Researcher: The target is a rhodanese-related sulfurtransferase from Hydrotalea: MNFAERDFVSKRFISGQQPVQHYLKDFFRNGAIIIDIRPNDAYHQEHIKGTTNIPLEKLKLAIPALKQINRVYILVCETGASSSIAVNMLRNEGIEAYNGGCWKQISEIVLN

The starting binder is an antibody Fv: VH: QVQLQESGPGLVAPSQSLSITCTVSGFSLTIFTVNWVRQPPGKGLEWLGMINGNGVTRYNSALKSRLSISKDNSKSQVFLKMNSLHTDDTARYYCARQFFSTLDYWGQGTTVTVSS VL: DIVLTQSPASLSASVGETVTITCRASGNINNQLAWYQQKQGKSPQLLVYYASRLEDGVPSRFSGSGSGTQYSLKINSLQPDDFGSYYCQHKGNEITFGGGTKLEIK

In silico complex, binder last:
């Protein structure tokens, strides 16, 4: 997978639509659950308020709960690389998930 | 430009199987979930099932025993198969792209009539 | 698992009137509701997502509202192009649609 959902949204914008950041704000505001897969320490230092922290190495253990909640998820990380892995992991379980990429870029979109 | 187009048999006899092909363009089947929805004449919309980017399927629980969804990513095609057809399966069949919790692009649909 | 009940099933109105269509969910769906318009002989088109957000290109005379189990689609100043059928939709484990509302010209 590419930088998956970022690349998906970028492809729409390459076709003349609004920038990626615009759609990400709508995603967060409209009830998608953002999962931050960074380590607990990094998350506690700074994060998007109202998000869920599930470090990548614990994500597989969380899958049964994510299935039960049955929502749409956006995965974010430090750079976007590991969130692509997380998205693929969730999609292999039939969970609707999108790659949000770098949490800091999304934080700027959501807070502003 | 996102497009979906259904192609099906038109007329099918009861007890036979239905096969419909959805050909897509403007987006990747490895990323987007595609859903199947049908609409009997003069009636409402009924969700049939979906296939996600990784090939995982889910089906309407009332119809699951008769349904199969598959795809060929390289051909940009999604396939619906329904077994043991009844006259009640007469409907317009749609494929639609999923974006988050919604179906943002729909094909024109193809009508399938189940009759002797 | 969620059942969506639309009302009314059909509605007659004149151009220029304001109408409201309702959708009731069998349990709390936390604004995870969409509205679609289907004109006679055409495919459904997304109008509203997340209960109240208009899809790009949808006229502002359309508005969605509601929370919890009660949701509405309001159409102000009906235009001839607005007549057709309307469906609400929720995604849980499966996708469910309301029974539809047929909006006819009076």
């Amino acid at each position: 997978m590419n930088f998956a959902e970022r690349d998906f949204v970028s492809k729409r914008f390459i076709s003349g639509q609004q920038p990626v950041q615009h759609y990400l704000k709508d995603f967060f505001r409209n009830g998608a659950i953002i999962i931050d897969i960074r380590p607990n320490d990094a998350y506690h230092q700074e994060h998007i308020k109202g998000t869920t922290n599930i470090p990548l190495e614990k994500l597989k253990l969380a899958i049964p709960a994510l299935k039960q909640i049955n929502r749409v998820y956006i995965l974010v990380c430090e750079t976007g690389a590991s969130s692509s892995i997380a998205v693929n992991m969730l999609r292999n379980e039939g969970i609707e998930a999108y790659n949000g990429g770098c949490w800091k870029q999304i934080s700027e979109i959501v807070l502003n | 430009q996102v497009q979906l187009q259904e192609s099906g048999p038109g007329l099918v006899a009861p007890s036979q199987s239905l096969s419909i092909t959805c050909t897509v363009s403007g987006f990747s089947l490895t990323i987007f979930t595609v859903n199947w929805v049908r609409q009997p004449p003069g009636k409402g919309l009924e969700w049939l099932g979906m296939i996600n980017g990784n090939g995982v399927t889910r089906y309407n629980s009332a119809l699951k025993s008769r349904l199969s969804i598959s795809k060929d990513n390289s051909k940009s095609q999604v396939f619906l198969k329904m077994n043991s057809l009844h006259t009640d399966d007469t409907a317009r069949y749609y494929c639609a792209r999923q974006f988050f919790s919604t179906l943002d692009y729909w094909g024109q649909g193809t009508t399938v009539t189940v009759s002797s | 698992d969620i059942v969506l009940t639309q009302s009314p099933a059909s509605l007659s109105a004149s151009v220029g009137e304001t109408v409201t269509i309702t959708c009731r969910a069998s349990g709390n769906i936390n604004n995870q509701l969409a509205w679609y318009q289907q004109k006679q002989g055409k495919s459904p088109q997304l109008l509203v997502y997340y209960a109240s957000r208009l899809e790009d290109g949808v006229p502002s005379r359309f508005s969605g509202s509601g929370s919890g189990t009660q949701y509405s689609l309001k159409i102000n100043s009906l235009q001839p192009d607005d007549f057709g059928s309307y469906y609400c939709q929720h995604k849980g484990n499966e996708i469910t649609f309301g029974g539809g509302t047929k909006l006819e010209i009076k």

Where does it sit?

Modeller: H: and L: mark the heavy and light chains, each numbered sequentially; unprefixed residues are the target's. CDR-H2 meets the helix bearing Asn88, Arg91 and Asn92, while H:Phe100 of CDR-H3 lies against Phe27, Ala32, Val72, Ile74 and Tyr98. The light chain borders Asn30 and Asn70. Every structure and outcome here is a computed prediction, with no laboratory measurement behind it.

Researcher: H:Asn54 in CDR-H2 hydrogen-bonds to Asn88 and Asn92 and rests against Arg91. Does H:Asn54Gly strengthen the hold on the target?

Modeller: No, predicted binding gets much weaker, and no reliable pose emerges. Glycine has no side chain to make those hydrogen bonds, which probably explains the loss.

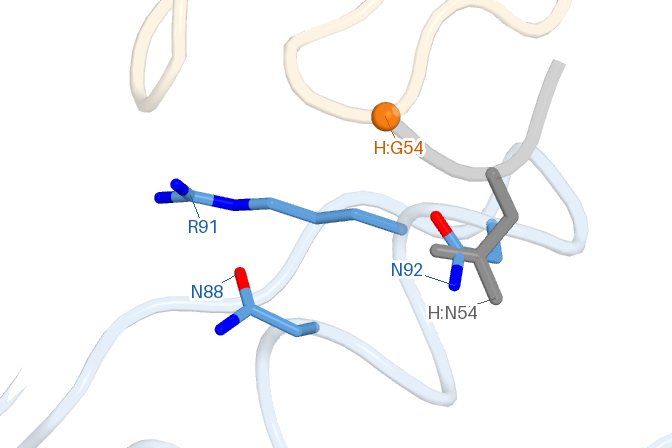
H:Asn54Gly beside Asn88, Arg91 and Asn92, with the old side chain gray, the new residue orange and target residues blue. These views use one predicted model apiece and draw its polar contacts as dashes; a bond that most other predictions lack is treated as absent in the text.

Researcher: Tell me if H:Asn54Lys, replacing that same hydrogen-bonding amide, compromises binding.

Modeller: Yes, predicted binding is severely compromised, and the placement is uncertain. Lysine cannot accept a hydrogen bond as the amide does, and it would bring positive charge near Arg91.

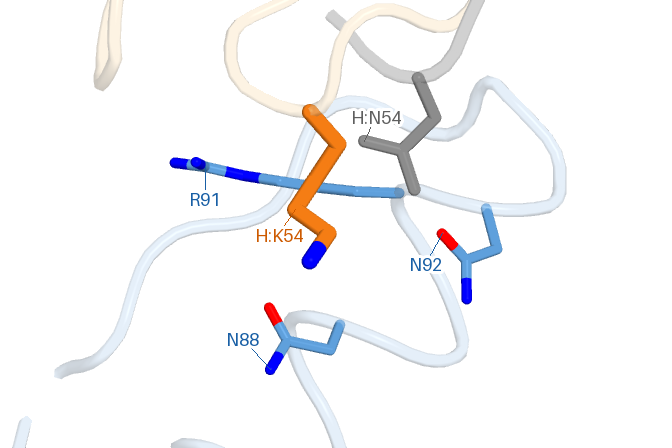
H:Asn54Lys with Asn88, Arg91 and Asn92.

Researcher: H:Arg97 in CDR-H3 has no consistent target contact. How is binding affected by H:Arg97Leu?

Modeller: Negatively, in the prediction. Leucine makes no steady contact either, but the binder shifts and H:Phe100 loses Ile74. The arginine may support the loop's shape.

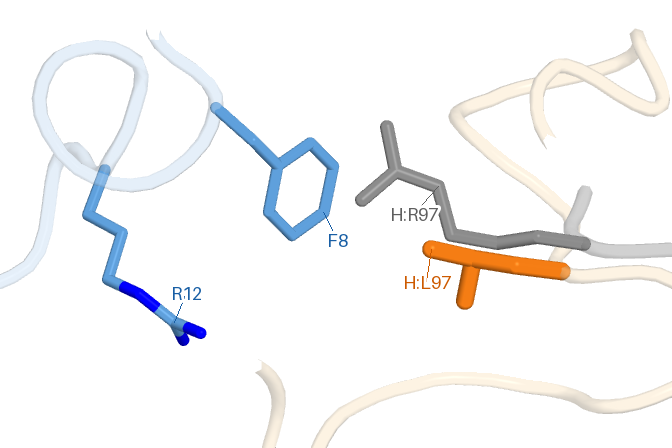
H:Arg97Leu with Phe8 and Arg12.

Researcher: H:Phe99 in CDR-H3 packs against Phe27. Is binding better after H:Phe99Gly, or not?

Modeller: It is predicted to be far worse, with no dependable pose. Glycine removes the aromatic contact and may also loosen the loop carrying H:Phe100.

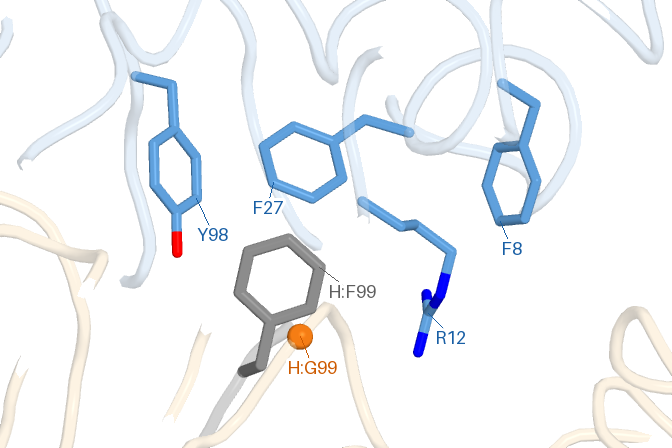
H:Phe99Gly with Phe8, Arg12, Phe27 and Tyr98.

Researcher: Back to the amide that bonds with Asn88 and Asn92. Is the H:Asn54Tyr design a stronger binder than the current lead, still the starting sequence?

Modeller: No, it is modelled as much weaker and cannot be placed with confidence. Tyrosine can hydrogen-bond, but its hydroxyl probably reaches too far to replace the amide.

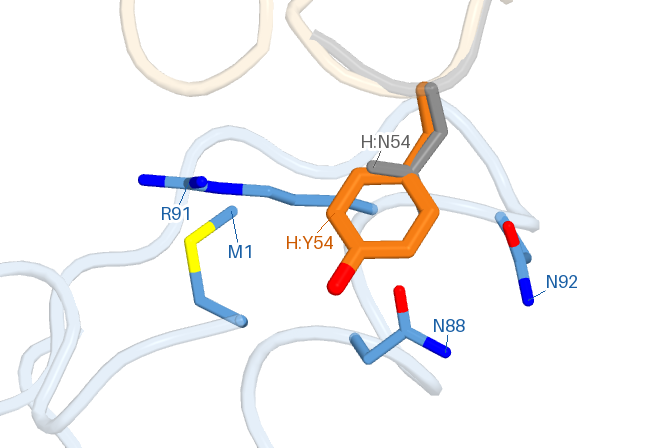
H:Asn54Tyr laid onto the earlier design's pose, with Met1, Asn88, Arg91 and Asn92.

Researcher: H:Asn52 in CDR-H2 hydrogen-bonds to the backbone of Arg91. After H:Asn52Asp, does binding go down?

Modeller: Yes, predicted binding goes down. The binder adopts a different pose, with the aspartate only grazing Arg91. A backbone carbonyl needs a donor, so losing asparagine's NH2 is the likely cause.

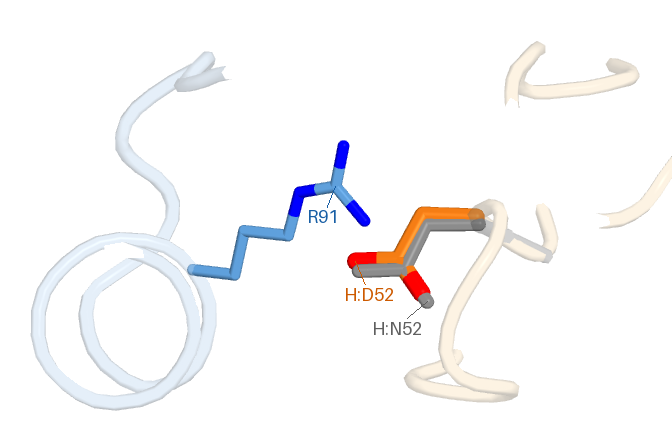
H:Asn52Asp with Arg91, the old binder laid onto the new pose.

Researcher: L:Asn30 in CDR-L1 just brushes Arg71. Does L:Asn30Tyr strengthen the hold?

Modeller: No, predicted binding stays roughly where it was, so the substitution is not kept. Tyrosine also only brushes Arg71, though L:Tyr49 gains a hydrogen bond to Asp26. This position seems peripheral.

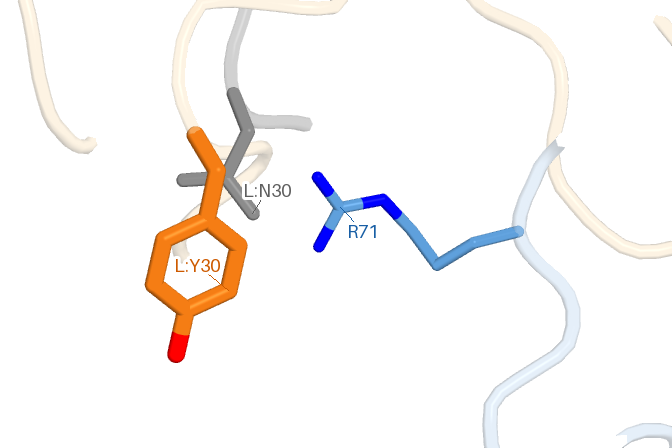
L:Asn30Tyr with Arg71.

Researcher: Tell me if H:Asn54Phe, again at the residue contacting Asn88, Arg91 and Asn92, compromises binding.

Modeller: Yes, heavily, according to the prediction, and no trustworthy pose forms. The ring offers no polar group. Alongside glycine, lysine and tyrosine, it suggests that this spot needs a short amide.

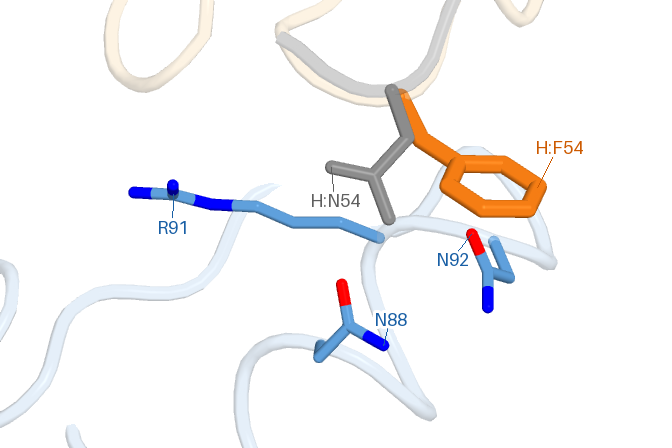
H:Asn54Phe laid onto the earlier design's pose, with Asn88, Arg91 and Asn92.

Researcher: H:Val56 in CDR-H2 lies against Asn92 and Gly94. How is binding affected by H:Val56Asp?

Modeller: Very negatively, as modelled, leaving the pose unresolved. Aspartate would put a charge against a close-fitting surface near Glu93, where shedding water is probably costly.

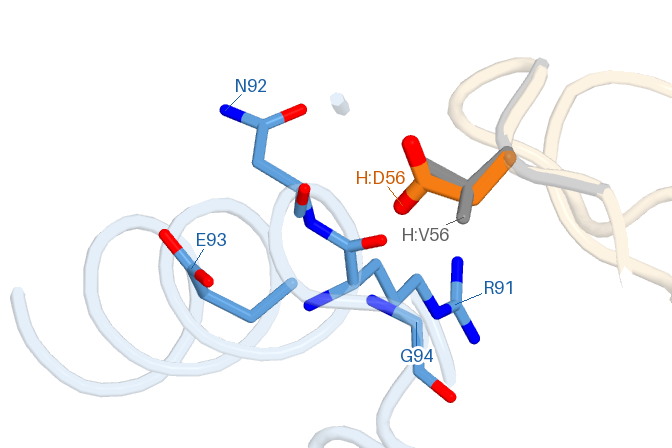
H:Val56Asp laid onto the earlier design's pose, with Arg91, Asn92, Glu93 and Gly94.

Researcher: And with H:Val56Leu at that same contact with Asn92 and Gly94, is binding better, or not?

Modeller: It is predicted to be worse. Leucine keeps Gly94 but loses Asn92, and the binder shifts. H:Arg58 gains packing against Gly94 and H:Gln98 a hydrogen bond to Glu96, but the backbone bonds from H:Phe100 to Tyr98 and L:Gly92 to Asn70 disappear. Size apparently matters here as well as nonpolar character.

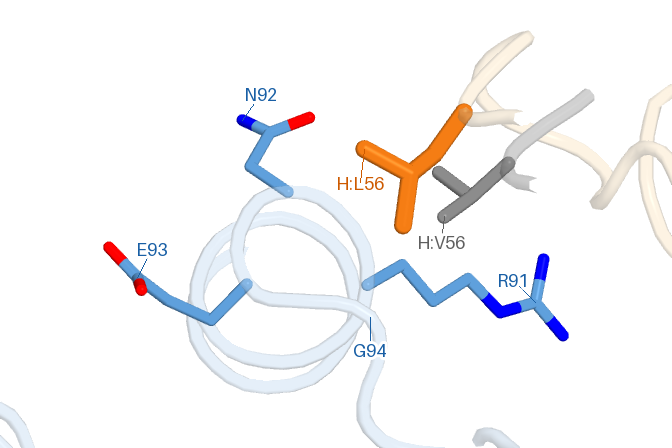
H:Val56Leu with Arg91, Asn92, Glu93 and Gly94.

Researcher: The framework residue L:Tyr49 packs against Asn30. Is the L:Tyr49Glu design a stronger binder than the current lead?

Modeller: No, they are predicted to be about equivalent, and the tyrosine stays. Glutamate finds no steady contact, and a shift separates L:Arg53 from the like-charged Arg29. Less repulsion may offset the lost packing.

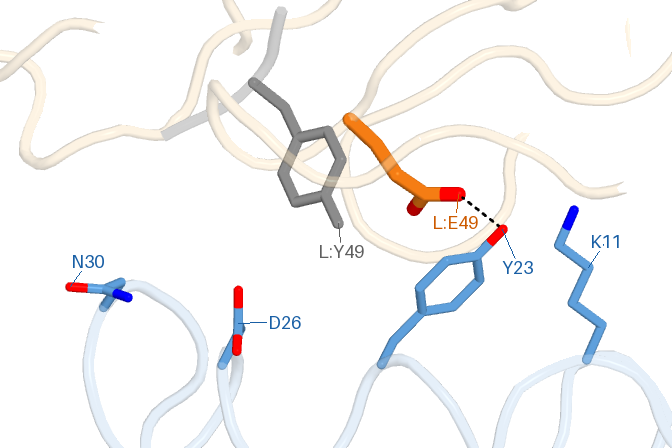
L:Tyr49Glu with Lys11, Tyr23, Asp26 and Asn30.

Researcher: H:Thr30 in CDR-H1 makes only glancing contact with Arg91. After H:Thr30Val, does binding go down?

Modeller: Yes, computed binding goes down. Valine touches Arg91 just as lightly, so the contacts do not explain it.

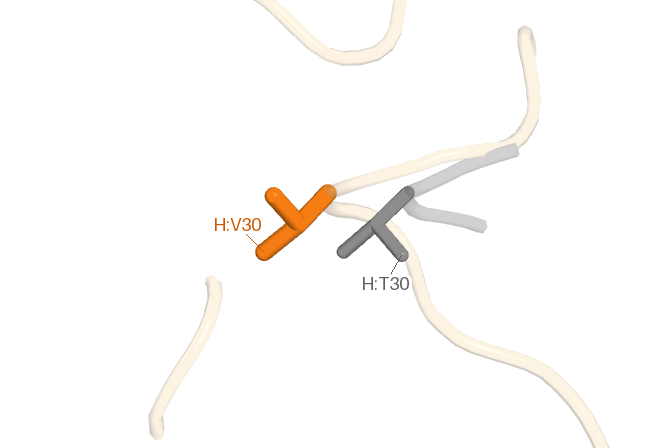
H:Thr30Val, with no target residue close enough to be drawn.

Researcher: L:Gln32 in CDR-L1 skims Asn30, Gly31 and Arg71. Does L:Gln32Phe strengthen the hold?

Modeller: No, predicted binding gets weaker. The ring packs against Gly31 and Arg71, and H:Phe99 gains Tyr23. However, the pose shifts, H:Thr33 loses its hydrogen bond to Glu96, and both L:Tyr50 and L:Arg53 leave Arg29. The added bulk may cost more elsewhere than it earns locally.

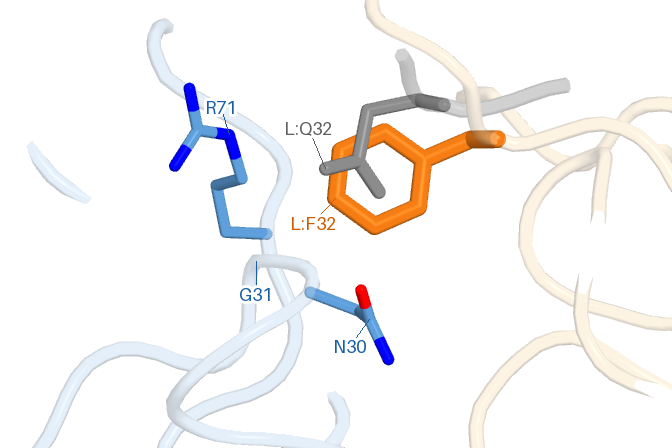
L:Gln32Phe with Asn30, Gly31 and Arg71.

Researcher: H:Phe32 in CDR-H1 has no lasting target contact. Tell me if H:Phe32Pro compromises binding.

Modeller: It doesn't; it strengthens predicted binding, and this design becomes the current lead. Proline has no steady contact either, but the binder shifts so that H:Ile31 meets Gln17 and H:Phe99 meets Arg12 and Phe13. L:Tyr49 loses Asn30 and L:Tyr50 loses Arg29, while L:Arg53 moves away from Arg29's positive charge. The smaller, more rigid residue may reshape the loop and let the heavy chain settle better.

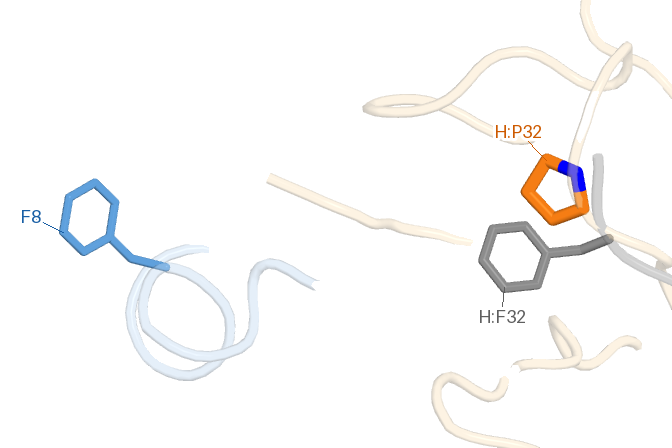
H:Phe32Pro with Phe8.

Researcher: H:Ser101 in CDR-H3 lightly touches Phe27 and Val72. How is binding affected by adding H:Ser101Gly to the current lead?

Modeller: Positively, in the prediction, so it is kept. The pose shifts, and Glu96 now hydrogen-bonds to H:Gln98 and the backbones of H:Gly101 and H:Phe100, giving up H:Thr33. H:Ile31 trades Gln17 and its backbone bond to Arg91 for packing against Glu5. Glycine probably gives the loop the room and flexibility to turn its backbone toward the carboxylate.

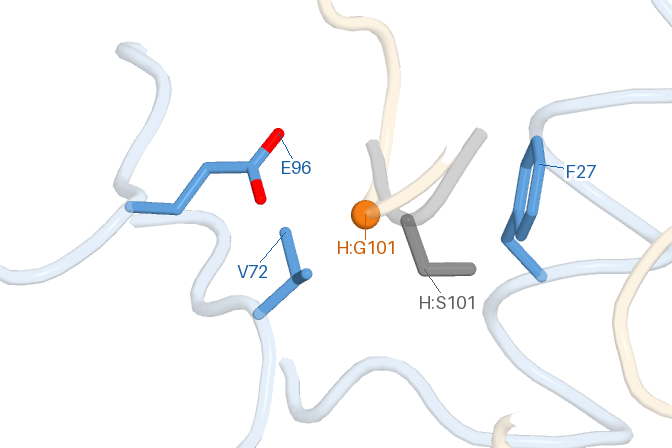
H:Ser101Gly with Phe27, Val72 and Glu96.

Researcher: Which design is best overall?

Modeller: The one combining H:Phe32Pro and H:Ser101Gly: VH: QVQLQESGPGLVAPSQSLSITCTVSGFSLTIPTVNWVRQPPGKGLEWLGMINGNGVTRYNSALKSRLSISKDNSKSQVFLKMNSLHTDDTARYYCARQFFGTLDYWGQGTTVTVSS VL: DIVLTQSPASLSASVGETVTITCRASGNINNQLAWYQQKQGKSPQLLVYYASRLEDGVPSRFSGSGSGTQYSLKINSLQPDDFGSYYCQHKGNEITFGGGTKLEIK

It is predicted to bind far better than the start, though its interface is modelled with only moderate confidence.

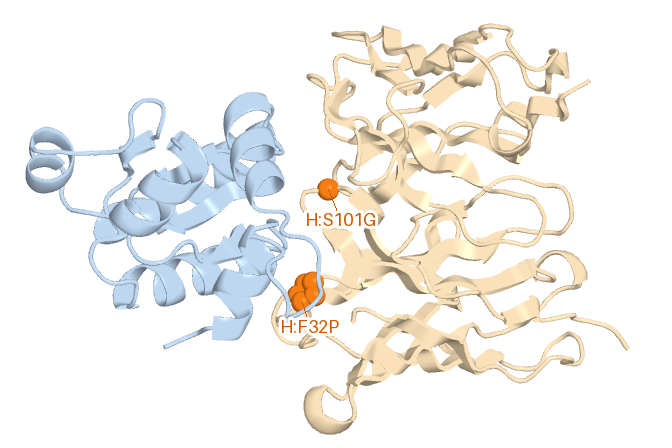
The whole final complex, with the target pale blue, the binder pale orange and side chains that differ from the start as orange spheres.

Researcher: What does this target want from a binder?

Modeller: The predictions favor an aromatic CDR-H3 tip, with H:Phe99 against Phe8, Lys11, Tyr23 and Phe27, and H:Phe100 in the patch around Val72, Ile74 and Tyr98. They favor glycine at H:101, whose backbone bonds to Glu96, and proline at H:32, which ends up against Phe8, as does H:Arg97. CDR-H2 does best with short amides at H:52 and H:54 and a compact valine at H:56, facing the helix end around Arg91 and Asn92. The final model also pairs Lys11 with H:Asp104 and L:Glu55, though neither salt bridge is tested by substitution.

The predictions argue against replacing H:Asn54, putting aspartate at H:52 or H:56, stripping the ring from H:99, or adding bulk at H:56 or L:32. Even positions with little initial contact call for care, since nonpolar replacements for H:Thr30 and H:Arg97 both weaken modelled binding.